# Side-chain replacements in a nanobody against a Nocardia pleckstrin homology domain-containing protein

The bacterial target, possibly one domain of the full protein: MVEIEVTGTTVTVQVVGGHRLLSLRERLTFDLRDIAAVGPASVDLRPPWVRAPGTFFPGVIAAGTFRGKGRKEFWDTRFDGSAVQIELTGGEFTRLVVDVDEPDSTLRALRRAAAA

The starting nanobody (VHH): QVQLVETGGGLVQPGGSLRLSCTASGFTVSDYDMRWVRQAPGKGLEWLSGIESGSGTIAYADSVKGRFTISRDNAKNTLYLQMNSLQPDDTAVYFCAAAEVEETEGGMFFFFHQYWGQGTQVTVSS

Here is the predicted structure of the unmutated complex.
């Protein structure tokens, strides 16, 4: 699970607790202006097939960096319906798929921030 | 030709009130995420308030909640910001902005074009 914070034009994604080890990542940042789309992530969504450091058991957990033709994605989800997806046009990752505590509130906050 | 034009800025004393207007042309304000954003001297952009296109949901930044009120008049294609209890720290250029947001059947929001007005100066000083 992650916590998402917006400061100025920077979005900080903080990986919570033991998922820092599962994903081998503590923190990500990206620019609000790079957000192309946001929405819920279906529990049926799957990461790109080529994986760099992380943990992946389909339908159970995806944590870490995943790569496929032209895509670099960060995942941190237990496929429990609490995931949001954030599509990006720039920066380190092309998409984030992450569990958050309050998905609907997070999506509304990102929608407001991305348009700024 | 998409255009946003802000009016209503000016000089006001502390504790005073101003009403900003933003008239849109080239699109319908109810179809876009409409917002007010300000930039104080030497500072970055600060989002103040917005109205979502689909739900019509209104939100405010904590810094202005209770003092500022956003509204829109769809018949006049105009967005408003009523600003009360103004203080010197509210001195800034105030921008009206519109974001083209499309929601798909999967609940995804896609962000396309963003349009900005020229800004209107608000100065709060004795």
């Amino acid at each position: 699970m992650v916590e998402i914070e917006v400061t100025g034009t920077t979005v900080t994604v903080q990986v919570v607790g033991g998922h820092r080890l599962l994903s081998l990542r503590e923190r990500l940042t990206f620019d609000l202006r790079d957000i192309a789309a946001v929405g819920p992530a279906s529990v049926d969504l799957r990461p790109p097939w080529v994986r760099a450091p992380g943990t992946f058991f389909p339908g159970v957990i995806a944590a870490g960096t995943f790569r496929g033709k032209g895509r670099k994605e960060f995942w941190d989800t237990r496929f429990d319906g609490s995931a949001v997806q954030i599509e990006l046009t720039g920066g380190e990752f092309t998409r984030l798929v992450v569990d958050v505590d309050e998905p609907d509130s997070t999506l509304r906050a990102l929608r407001r921030a991305a348009a700024a | 030709q998409v255009q946003l034009v802000e009016t209503g800025g000016g000089l006001v004393q502390p504790g005073g009130s101003l009403r900003l207007s933003c008239t849109a042309s080239g699109f319908t304000v109810s179809d876009y995420d409409m917002r007010w954003v300000r930039q104080a001297p030497g500072k970055g952009l600060e989002w103040l308030s917005g109205i979502e296109s689909g739900s019509g949901t209104i939100a405010y930044a904590d810094s202005v909640k209770g003092r500022f009120t956003i509204s829109r008049d769809n018949a006049k294609n105009t967005l408003y910001l009523q600003m009360n209890s103004l203080q010197p720290d509210d001195t800034a250029v105030y921008f009206c902005a519109a974001a083209e947001v499309e929601e798909t059947e999967g609940g995804m929001f896609f962000f396309f074009h963003q349009y900005w007005g020229q800004g209107t100066q608000v100065t709060v000083s004795s």

The site combines a target strand, Ala36 to Pro40, with a helix bearing Arg108, Arg111 and Arg112 and ending in alanines. In the nanobody's third binding loop, CDR3, Phe109 and Phe111 form backbone hydrogen bonds with the strand. Residues of CDR1 and CDR2 face the helix. Numbering is sequential along each chain.

All structures and outcomes here are computed predictions, untested by experiment. Each variant is made from the running best, initially the starting nanobody, and compared with it.

## Arginine 35 to alanine, phenylalanine 109 to isoleucine

This pair is predicted to be strongly deleterious, leaving no reliable binding pose. Binder Arg35 originally hydrogen-bonds to the backbone of target Arg112 and Ala115, while Phe109 rests against target Val38 and Arg111. Shrinking either side chain could be responsible.

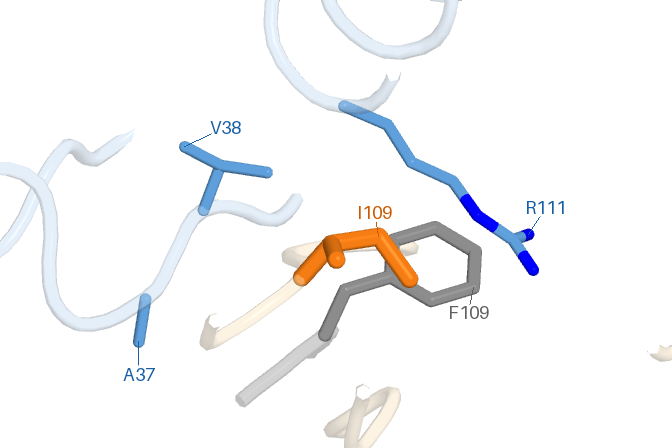
Phenylalanine 109 to isoleucine, overlaid on the earlier pose, with the old side chain gray, the new one orange and target Ala37, Val38 and Arg111 blue. In every panel, a dashed line is a polar contact in that particular model; only those that persist from model to model count as bonds in the text.

## Glycine 107 to arginine

The variant is a much poorer predicted binder and cannot be placed with confidence. Gly107 in CDR3 only grazes target Val38, Gly39 and Pro40. Arginine may crowd this spot or disturb a loop shape that needs glycine.

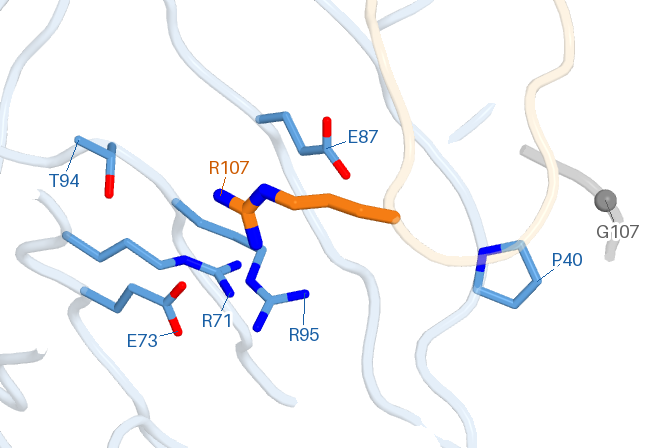
Glycine 107 to arginine, overlaid on the earlier pose, near target Pro40, Arg71, Glu73 and Glu87.

## Serine 53 to threonine, phenylalanine 111 to valine

Together these replacements are expected to hurt badly, and the pose becomes uncertain. Binder Ser53 hydrogen-bonds to target Arg111, while binder Phe111 spans target Ile35 to Val38, Arg111 and Ala114. Valine probably cannot fill that space between strand and helix, though threonine may also contribute.

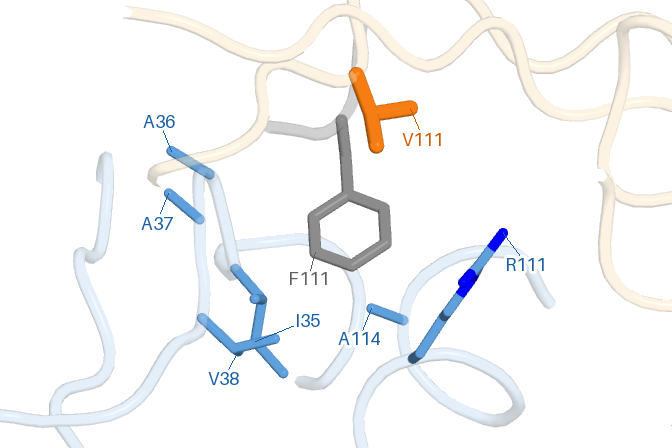
Phenylalanine 111 to valine, overlaid on the earlier pose, with target Ile35 to Val38, Arg111 and Ala114.

## Arginine 35 to leucine

This replacement alone is predicted to be strongly deleterious, with no dependable pose. Leucine offers nonpolar bulk but no side-chain hydrogen bonds, which suggests that the bonds from Arg35 to the target helix backbone matter.

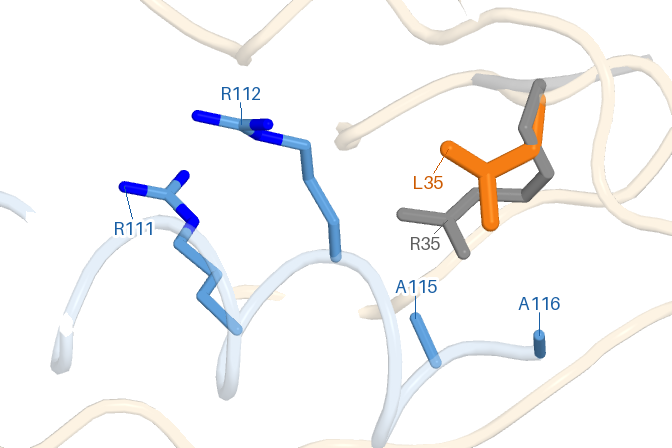
Arginine 35 to leucine, overlaid on the earlier pose, with target Arg111, Arg112, Ala115 and Ala116.

## Glutamate 52 to isoleucine, serine 53 to phenylalanine

These CDR2 replacements give a poorer predicted binder whose placement is unresolved. Glu52 forms a salt bridge and Ser53 a hydrogen bond with target Arg111. Nonpolar side chains can supply neither, a plausible cost that cannot be assigned to one position.

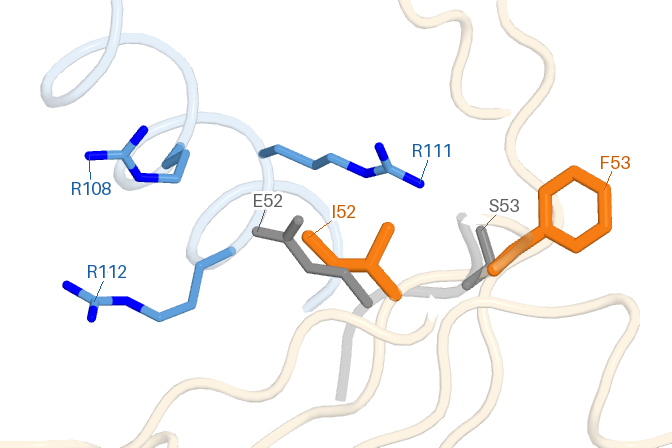
Glutamate 52 to isoleucine and serine 53 to phenylalanine, with target Arg108, Arg111 and Arg112.

## Phenylalanine 109 to tryptophan

Tryptophan is predicted to be beneficial, and this variant becomes the running best. It keeps the backbone hydrogen bond to target Val38 and the packing against Val38 and Arg111, while reaching Leu107 and Arg108 too. Binder Val101 also gains contact with target Arg111. The larger ring appears to fit between strand and helix more fully.

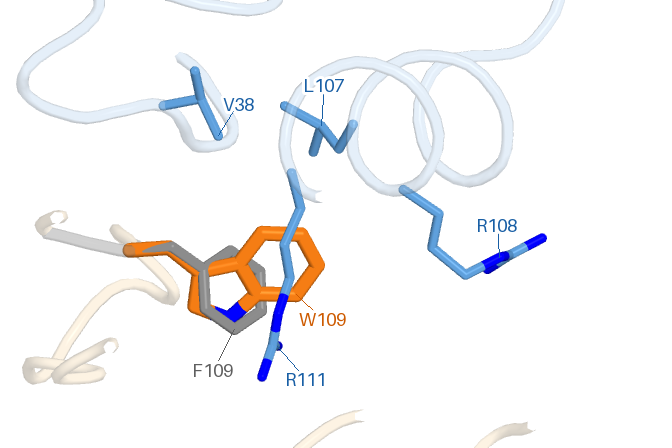
Phenylalanine 109 to tryptophan, with target Val38, Leu107, Arg108 and Arg111.

## Alanine 99 to arginine

This CDR3 replacement is expected to help and joins Trp109 in the running best. Alanine lies against target Ala115, whereas arginine hydrogen-bonds to the backbone of Ala114. Carbonyls at a helix's C-terminal end lack their usual partners, which may explain why a positive donor suits this otherwise basic surface.

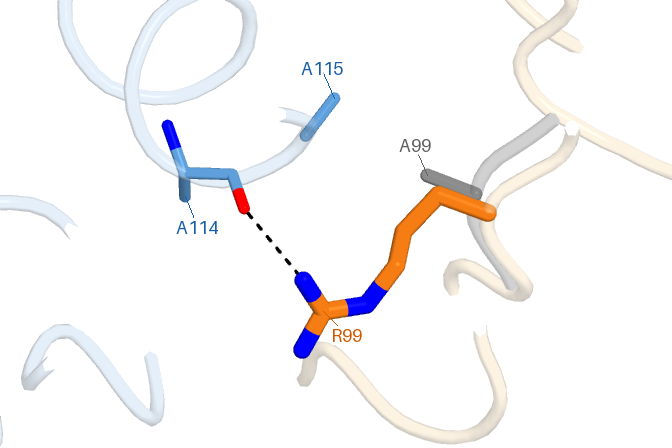
Alanine 99 to arginine, with target Ala114 and Ala115.

## Methionine 108 to glutamine

Glutamine makes a much poorer predicted binder. Met108 lies against target Val38, Gly39 and Gln85; Gln108 meets Pro40 instead, and the pose shifts. The salt bridges from binder Asp33 to target Arg111 and from binder Glu52 to target Arg108 disappear. Methionine's nonpolar packing may hold the wider interface in register.

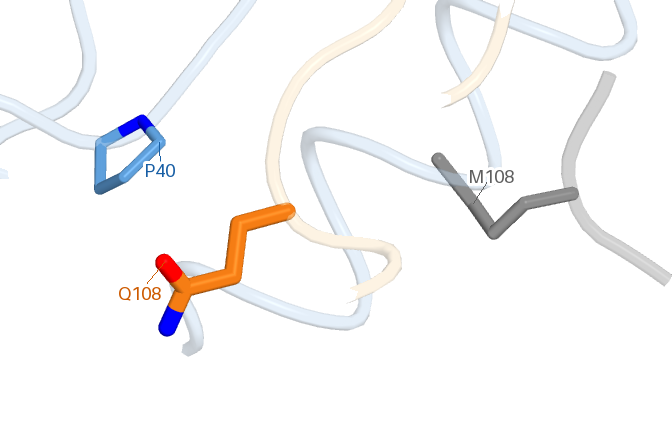
Methionine 108 to glutamine near target Pro40, with the old binder overlaid on the new pose.

## Methionine 108 to tryptophan

This replacement is predicted to be deleterious, though less so than glutamine. Tryptophan retains methionine's partners and adds target Ala37 and Pro40, while binder Glu52 gains a salt bridge to target Arg112. These contacts do not explain the decline.

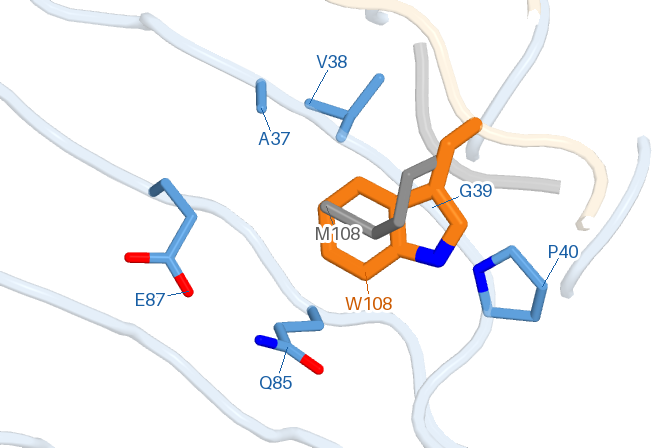
Methionine 108 to tryptophan, with target Ala37 to Pro40, Gln85 and Glu87.

## Aspartate 33 to glutamate, alanine 59 to glutamate

The combination is expected to hurt. Glu33 keeps the salt bridge to target Arg111, and position 59, without a stable partner in the running best, now pairs with target Arg108 and Arg112. However, binder Ser53 loses its hydrogen bond to Arg111, and binder Arg99 bonds to that residue's backbone, bringing like charges together. These costs may outweigh the gains, but neither replacement is isolated.

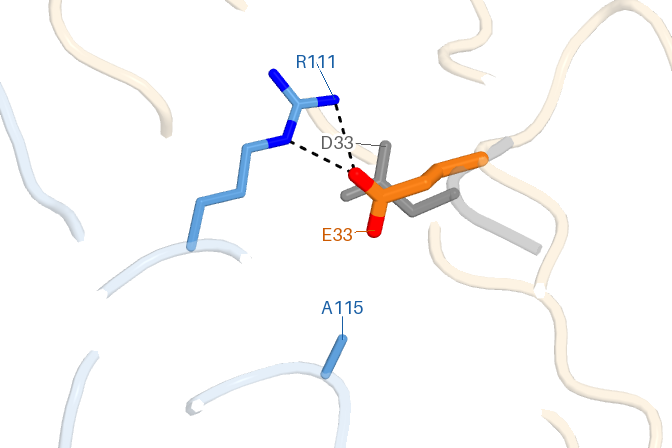
Aspartate 33 to glutamate, with target Arg111 and Ala115.

## Glutamate 52 to tyrosine

The result is a poorer predicted binder. Tyrosine preserves packing against target Arg111 but gives up the salt bridge to Arg108. A preference for negative charge here would also fit the earlier variant containing Ile52.

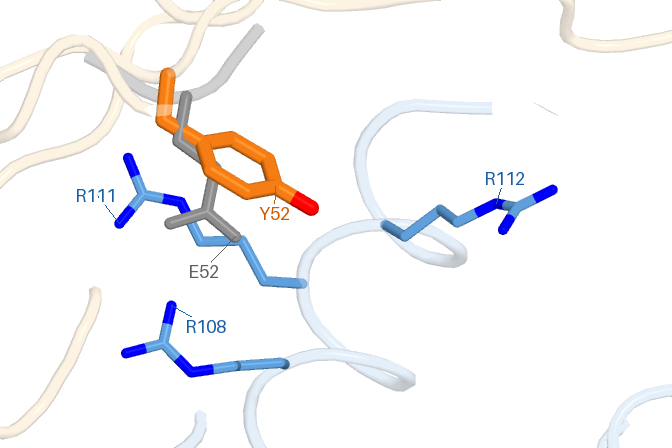
Glutamate 52 to tyrosine, with target Arg108, Arg111 and Arg112.

## Arginine 99 to tyrosine

Tyrosine here is predicted to be strongly deleterious. It trades the hydrogen bond to target Ala114 for contact with Ala115, although binder Arg35 regains a bond to the backbone of target Arg112. As with alanine, packing seems a poor substitute for arginine's polar interaction.

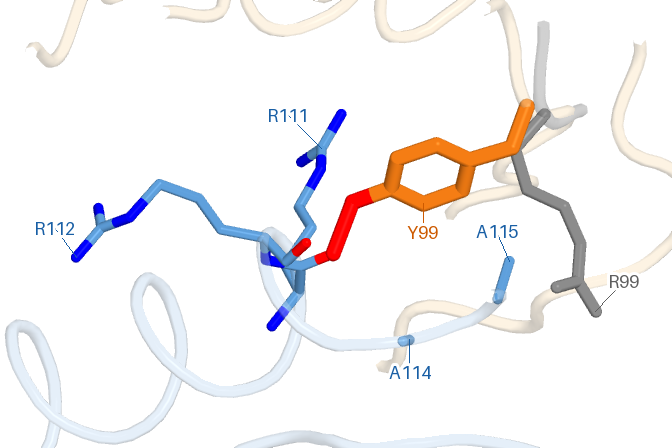
Arginine 99 to tyrosine, with target Arg111, Arg112, Ala114 and Ala115.

## Arginine 35 to tyrosine

This replacement is expected to hurt severely, and no trustworthy pose emerges. In the running best, Arg35 hydrogen-bonds to the backbone of target Ala115. Tyrosine can donate a hydrogen bond too, so arginine's charge or flexible reach probably matters as well.

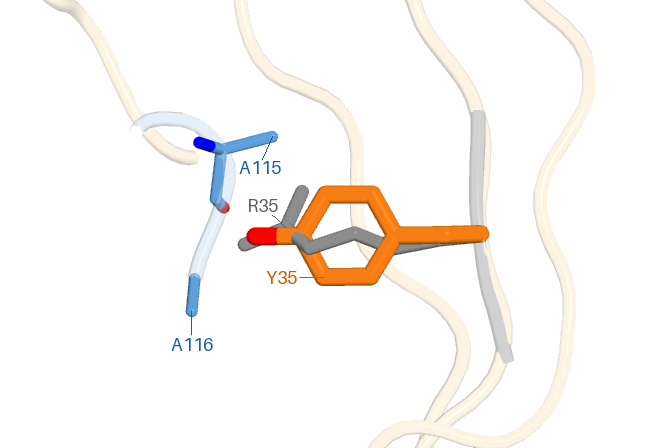
Arginine 35 to tyrosine, overlaid on the earlier pose, with target Ala115 and Ala116.

## Valine 101 to glutamate, tryptophan 109 to tyrosine

This variant is a far poorer predicted binder, with an uncertain pose. Both original residues lie against target Arg111, and Trp109 also reaches Val38, Leu107 and Arg108. A partly buried charge, a smaller ring or both could disrupt this packing.

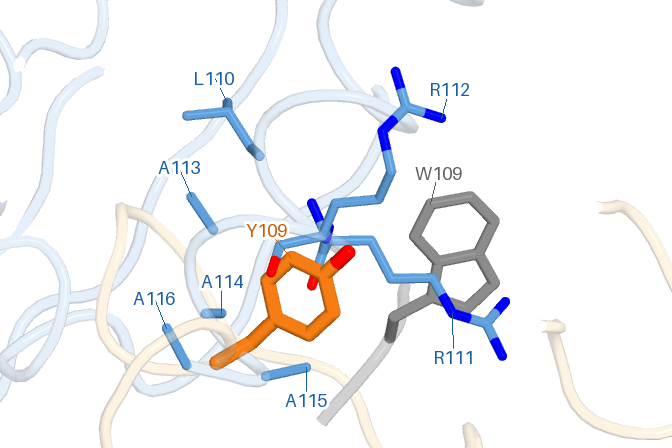
Tryptophan 109 to tyrosine, overlaid on the earlier pose, with target Leu110 to Ala116.

## Threonine 57 to glutamate, glycine 106 to tyrosine

The pair is predicted to be beneficial and is carried forward. Thr57 only brushes target Arg108, whereas Glu57 forms salt bridges with Arg108 and Arg112. Position 106 stays in marginal contact with target Pro40, and binder Phe111 loses contact with target Ala37. Charge pairing is a plausible explanation, but the two replacements' effects cannot be separated.

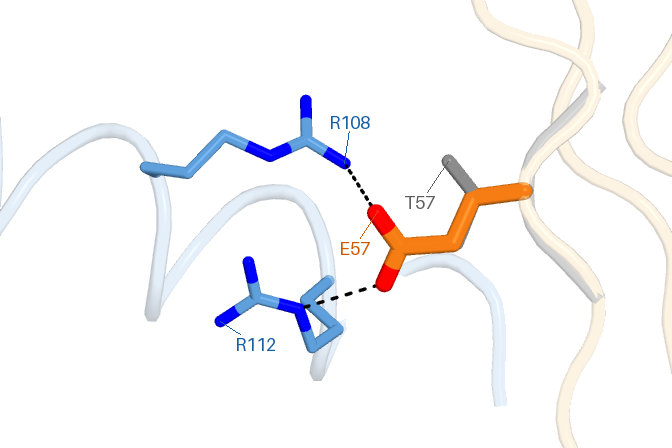
Threonine 57 to glutamate near target Arg108 and Arg112, with the old binder overlaid on the new pose.

## The final design and the target's preferences

The overall best carries Glu57, Arg99, Tyr106 and Trp109. It is a far better predicted binder than the start, with a confidently modelled interface.

Its sequence: QVQLVETGGGLVQPGGSLRLSCTASGFTVSDYDMRWVRQAPGKGLEWLSGIESGSGEIAYADSVKGRFTISRDNAKNTLYLQMNSLQPDDTAVYFCAAREVEETEYGMWFFFHQYWGQGTQVTVSS

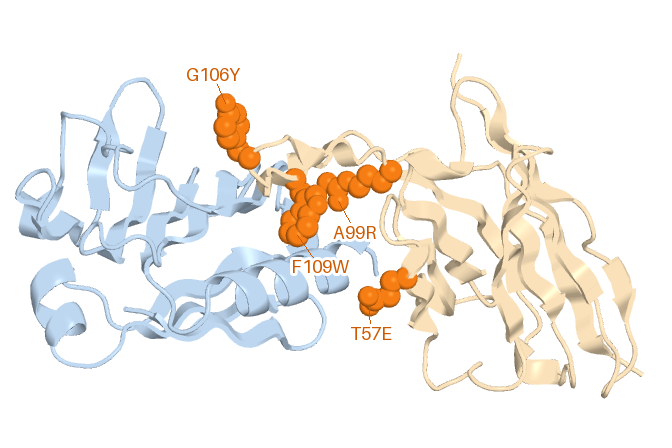
The final complex, with the target pale blue, the binder pale orange and side chains that differ from the start as orange spheres.

Along the target strand, the predictions favor large aromatics at binder positions 109 and 111, where tryptophan and phenylalanine pair with the strand's backbone and reach across to the helix. Nearby, they favor flexible, nonpolar Met108 over glutamine or tryptophan, and Gly107 over arginine.

Opposite the target's arginines, they favor acidic Asp33, Glu52 and Glu57, with small, polar Ser53. At the helix end they favor arginine at binder positions 35 and 99, although the Arg99 hydrogen bond is not evident in the final model.

They weigh against replacing those binder arginines, shrinking the aromatics or removing the charge at position 52. Added packing or salt bridges alone do not guarantee a better predicted binder.